The target was a DUF1292 domain-containing protein from Bacillaceae.

Target sequence: MKNHRYLLKDDFQAEDLAEDLKVQLEVNRFDNYTITPVASRNELIVQVPDAAGDLEDTVDQFMVDYHKGKMLE

Starting nanobody (VHH), numbered sequentially: EVQLVESGGGVVQPGGSLRLSCAASGFTFSNYAMSWVRQAPGKGPEWVSSILPVSGIAMYADSVKGRFTISRDNSKNTLYLQMNSLRPEDTALYYCAKDLGRGGEFERSSQGTLVTVSS

All structures and changes in binding described here came from computation, not from measurement.

## Mutant 1: R102P

With R102P, predicted binding suffered, and the starting design remained the current lead. Binder Arg102 had rested against target Asn28, whereas the mutant could not be placed reliably on the target. Proline removes a long side chain and restricts the backbone, and either change may have unsettled this loop.

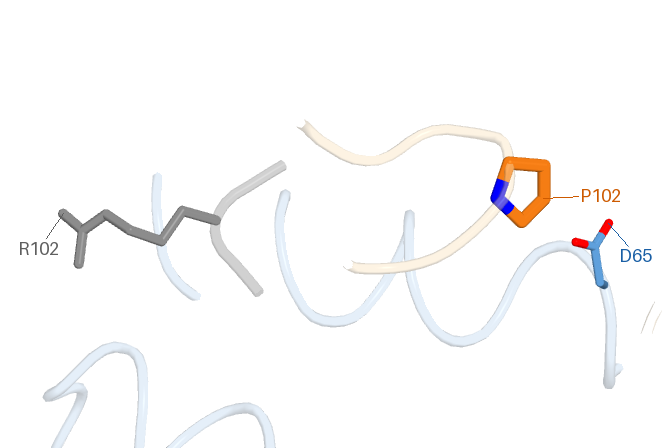
R102P near target Asp65, with the old binder overlaid on the new pose (old side chain gray, new side chain orange, target residues blue). Only one of the repeated predictions is pictured each time, with dashes for its possible hydrogen bonds; the text counts only contacts that most of the models share.

## Mutant 2: S55T

Between S55T and the current lead, the predicted advantage lay heavily with the lead. Binder Ser55 had touched target Asp16 and formed two hydrogen bonds with target Asp20, one involving backbone. The mutant yielded no dependable complex. Threonine retains a hydroxyl, so its added methyl group may have disturbed the hydrogen-bond geometry.

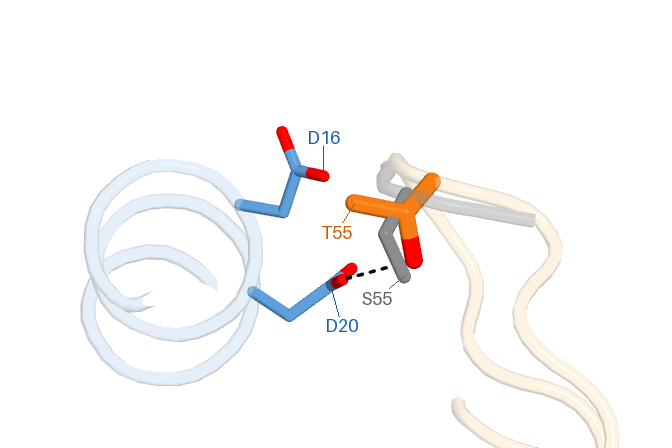
S55T beside target Asp16 and Asp20.

## Mutant 3: S55G

The binder carrying S55G was predicted to be far weaker than the current lead, and its position on the target was uncertain. Glycine offers target Asp20 no hydroxyl and loosens the backbone. Together with the threonine result, this suggested that the site needed a hydrogen-bond donor of serine's size and shape.

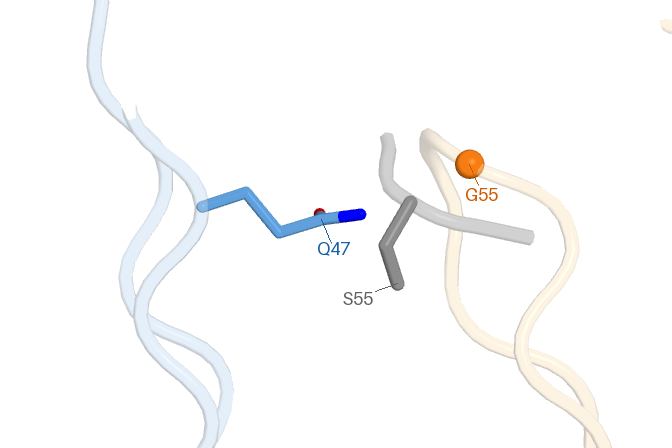
S55G with target Gln47, the old binder superposed on the new pose.

## Mutant 4: L52T

The effect of L52T was a large reduction in modelled target engagement. Binder Leu52 had lain against target Asp20, but no convincing arrangement emerged with threonine. The shorter, more polar side chain probably could not fill the space that leucine occupied beside this helix.

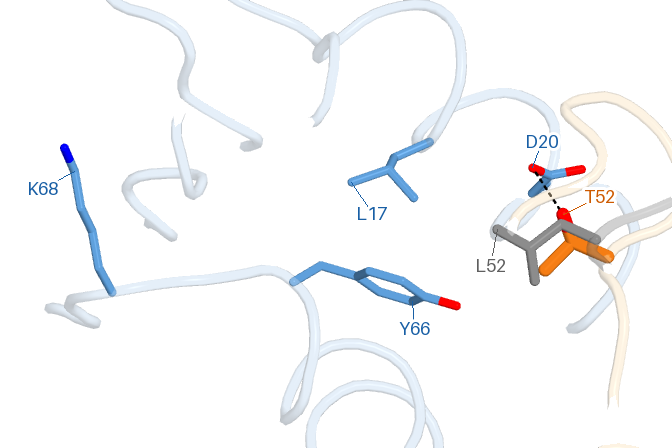
L52T among target Leu17, Asp20, Tyr66 and Lys68.

## Mutant 5: N31V

Following N31V, affinity was expected to increase, and this mutant became the current lead. Binder Val31 contacted target Val23 and Val27, just as Asn31 had. With the partners unchanged, the gain plausibly came from replacing a polar amide with a small hydrophobic group against two nonpolar residues one helical turn apart.

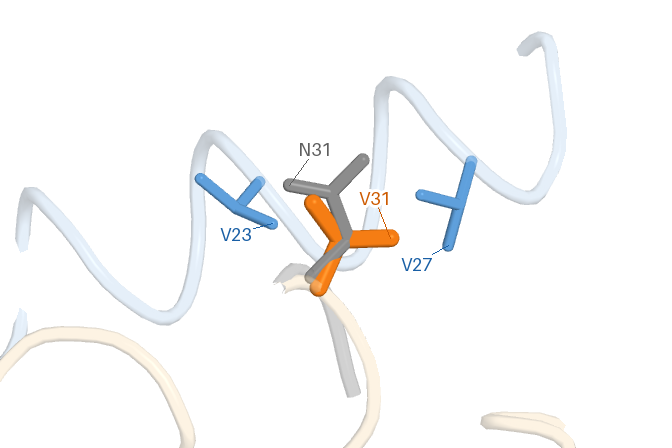
N31V against target Val23 and Val27.

## Mutant 6: L52T/P53H/V54I

For L52T/P53H/V54I, the prediction was greatly weakened binding relative to the current lead. In the lead, binder Leu52 met target Asp20, Phe62 and Tyr66, while binder Pro53 only grazed Asp20. Binder Val54 contacted target Asp20 and Val23 and made a backbone hydrogen bond to the former. The mutant had no well-defined binding mode. L52T had been damaging alone and may have sufficed here, so the other two mutations could not be judged.

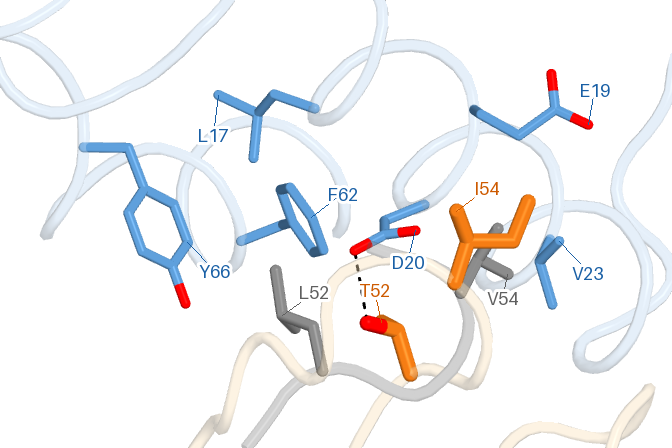
V54I and L52T with target Leu17, Glu19, Asp20, Val23, Phe62 and Tyr66.

## Mutant 7: R102P

When R102P was introduced alongside Val31, predicted binding declined, and the mutation was not retained. Binder Arg102 had only brushed target Asn28. Pro102 instead sat against target Gln61, Phe62 and Val64, and binder Met59 gained contact with target Asp65. These added contacts did not explain the decline.

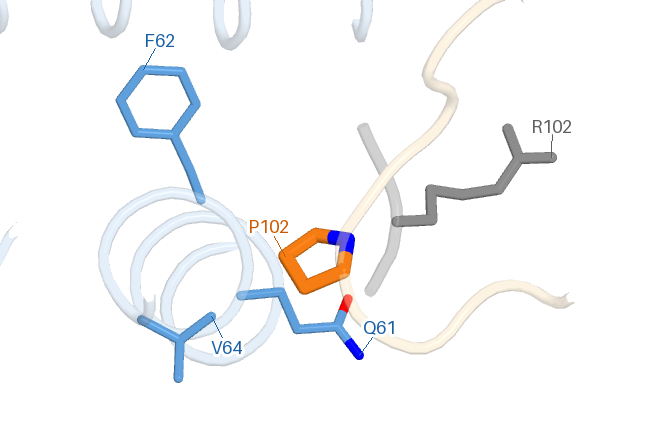
R102P with target Gln61, Phe62 and Val64, the old binder overlaid on the new pose.

## Mutant 8: L52V

The computed comparison of L52V with the current lead strongly favored the lead. Binder Leu52 had bridged target Asp20 and the aromatic pair Phe62 and Tyr66, whereas the mutant gave no trustworthy placement. Valine is also hydrophobic but, like threonine, is shorter and branches close to the backbone. Leucine's reach and shape therefore seemed to matter.

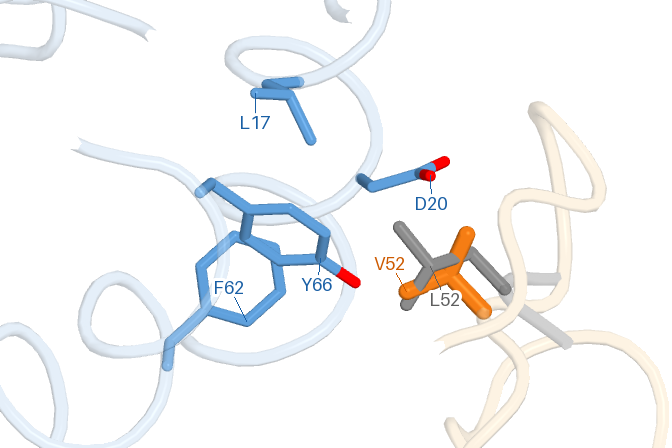
L52V among target Leu17, Asp20, Phe62 and Tyr66.

## Mutant 9: V31F

The nanobody with V31F was modelled as a much weaker binder than the current lead. Binder Val31 had fitted against target Val23 and Val27, but phenylalanine left the complex poorly defined. Its ring, although nonpolar, was probably too bulky for this patch.

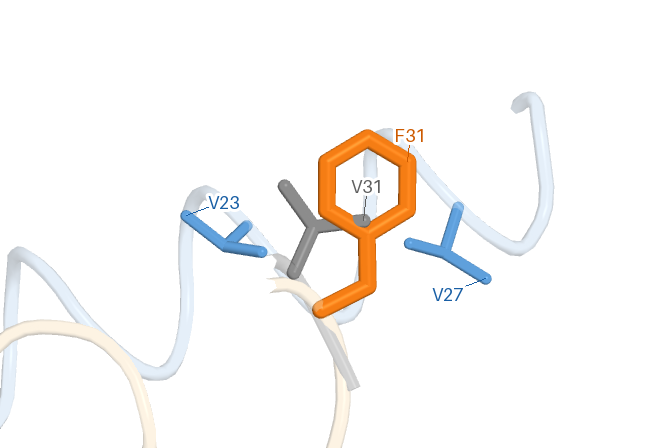
V31F beside target Val23 and Val27.

## Mutant 10: V31H

V31H sharply reduced predicted engagement relative to the current lead. No reliable structure showed what became of the contacts with target Val23 and Val27. Histidine is both larger and more polar than valine, so the result was consistent with a preference for a compact hydrophobic residue.

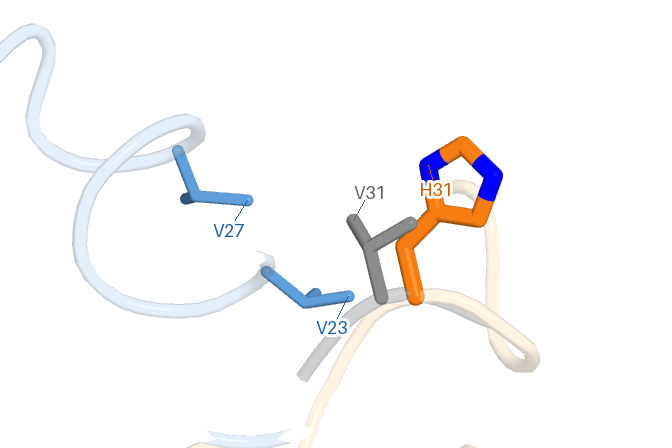
V31H beside target Val23 and Val27.

## Mutant 11: I57T/G103R/E105P

With I57T/G103R/E105P, affinity was expected to rise, and all three mutations were carried into the current lead. Binder Thr57 kept the contact that Ile57 had made with target Phe12 but lost the one with Leu17. Binder Gly103 had scarcely reached target Gln61, whereas Arg103 lay against target Val64. Neither glutamate nor proline at binder position 105 touched the target consistently, and binder Met59 gained contact with target Asp65.

Adding an arginine and removing a glutamate may have suited this acidic site, although no single mutation could be credited.

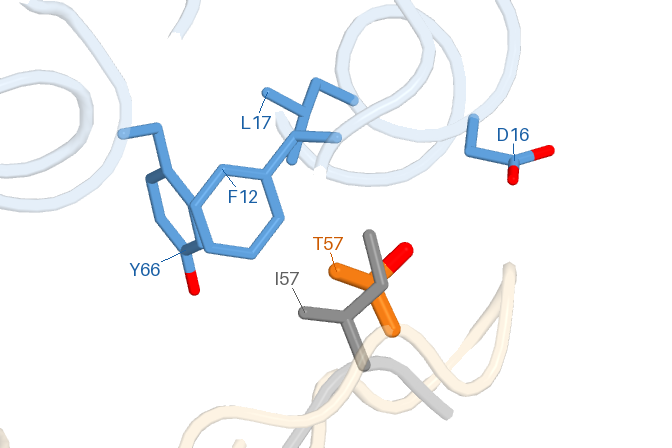
I57T with target Phe12, Asp16, Leu17 and Tyr66.

## Mutant 12: T57I/R103D/P105E

For T57I/R103D/P105E, the computed outcome was far weaker binding than that of the current lead. Binder Ile57 touched target Phe12 and regained Leu17, while binder position 105 still had no stable partner. Binder Asp103 lost the contact with target Val64 and formed no lasting replacement. Repulsion from target Asp65 was a plausible cause, but the two accompanying reversions prevented a firm assignment.

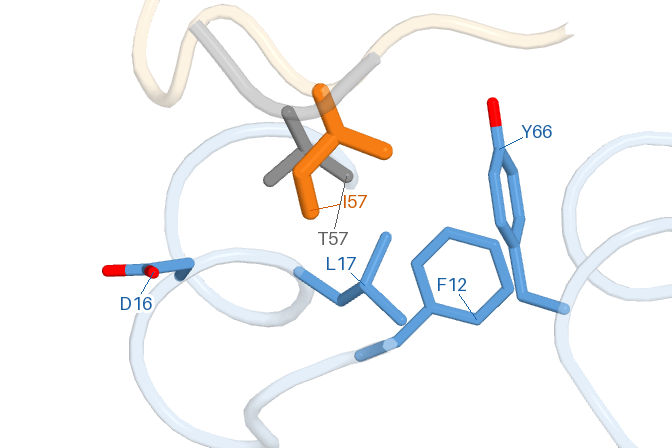
T57I with target Phe12, Asp16, Leu17 and Tyr66.

## Mutant 13: M59G

With M59G, predicted binding suffered severely against the current lead. Binder Met59 had spanned target Phe12, in a loop, and the helical residues Asp65 and Tyr66. The mutant could not be positioned with confidence, probably because glycine left no side chain to connect these surfaces.

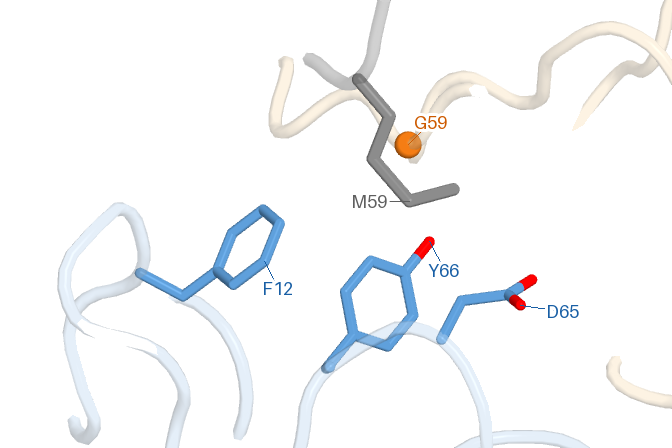
M59G near target Phe12, Asp65 and Tyr66.

## Mutant 14: R102P

When R102P was compared with the current lead, which now included I57T/G103R/E105P, the predicted advantage went to the mutant, and it became the new lead. Binder Arg102 and Pro102 both contacted target Asp65, so that contact did not explain the gain. Neighboring binder Arg103, however, now formed a salt bridge with Asp65.

Proline had been unfavorable in two earlier backgrounds. Its rigidity may have helped only once the surrounding loop had changed, perhaps by positioning Arg103.

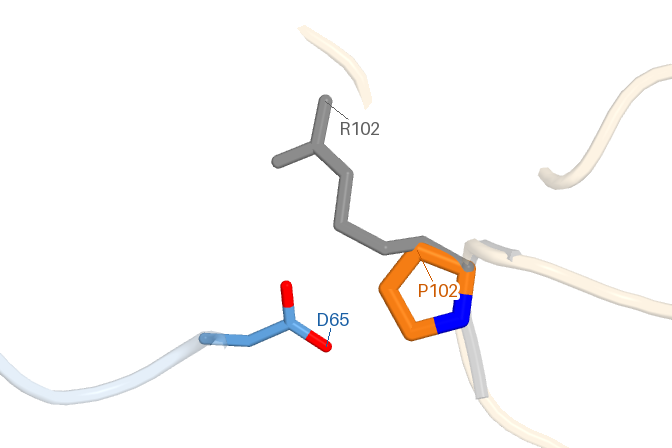
R102P beside target Asp65.

## Mutant 15: S55N

The binder bearing S55N was predicted to be much weaker than the current lead. Binder Ser55 had maintained its contact with target Asp16 and both hydrogen bonds to Asp20, whereas asparagine gave no credible complex. Its amide can donate hydrogen bonds but was probably too large to reproduce serine's geometry.

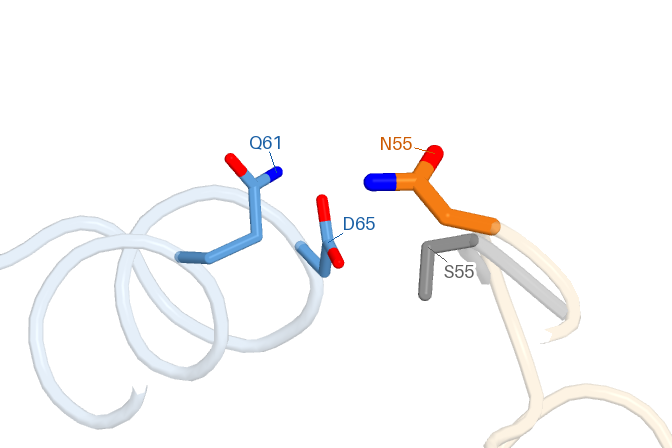
S55N with target Gln61 and Asp65, the old binder superposed on the new pose.

## Mutant 16: R103Y

The effect of R103Y was a steep fall in modelled engagement relative to the current lead. Binder Arg103 had combined packing against target Val64 with the salt bridge to Asp65, and the mutant's placement was unresolved. Tyrosine supplies bulk without positive charge. As with aspartate at this position, the result suggested that arginine's charge mattered.

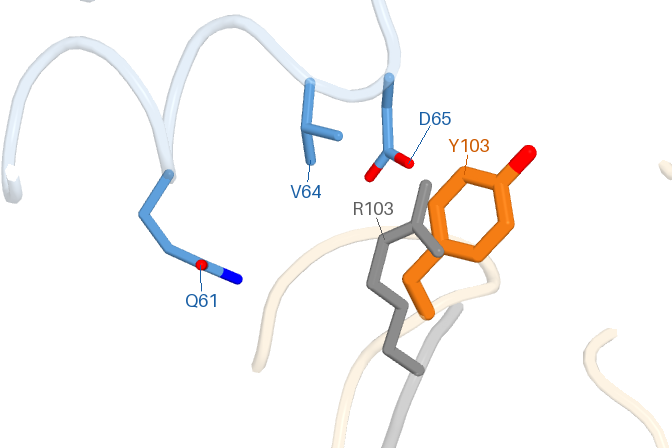
R103Y with target Gln61, Val64 and Asp65.

## Final design and target preferences

The best design was mutant 14, carrying N31V/I57T/R102P/G103R/E105P. It was predicted to bind far better than the starting nanobody, and its interface was modelled with confidence.

Final sequence: EVQLVESGGGVVQPGGSLRLSCAASGFTFSVYAMSWVRQAPGKGPEWVSSILPVSGTAMYADSVKGRFTISRDNSKNTLYLQMNSLRPEDTALYYCAKDLGPRGPFERSSQGTLVTVSS

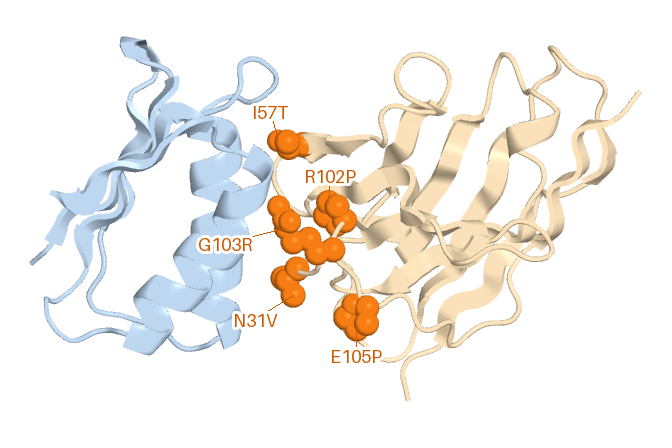
The final complex, with the target pale blue, the binder pale orange and side chains that differ from the start shown as orange spheres.

Along the target helix spanning Asp16 to Val27, the predictions favored a small hydrophobic residue at binder position 31, facing target Val23 and Val27, with binder Tyr32 also touching Val27. Target Asp20 was engaged by a backbone hydrogen bond with binder Val54 and by hydrogen bonds with binder Ser55, for which no tested substitute served. Longer nonpolar side chains were preferred at binder positions 52 and 59, where leucine reached target Asp20, Phe62 and Tyr66, and methionine reached Phe12, Asp65 and Tyr66. Binder Thr57 added contact with target Phe12. Opposite target Val64 and Asp65, the models favored a long, positively charged side chain at binder position 103.

The predictions disfavored polar or aromatic residues at binder position 31, shorter branched residues at 52, threonine, glycine or asparagine at 55, and loss of the side chain at 59. Tyrosine was unfavorable at 103, as aspartate probably was. Proline at 102 was favored only after I57T/G103R/E105P, so a mutation rejected in one background was worth revisiting once its neighbors had changed.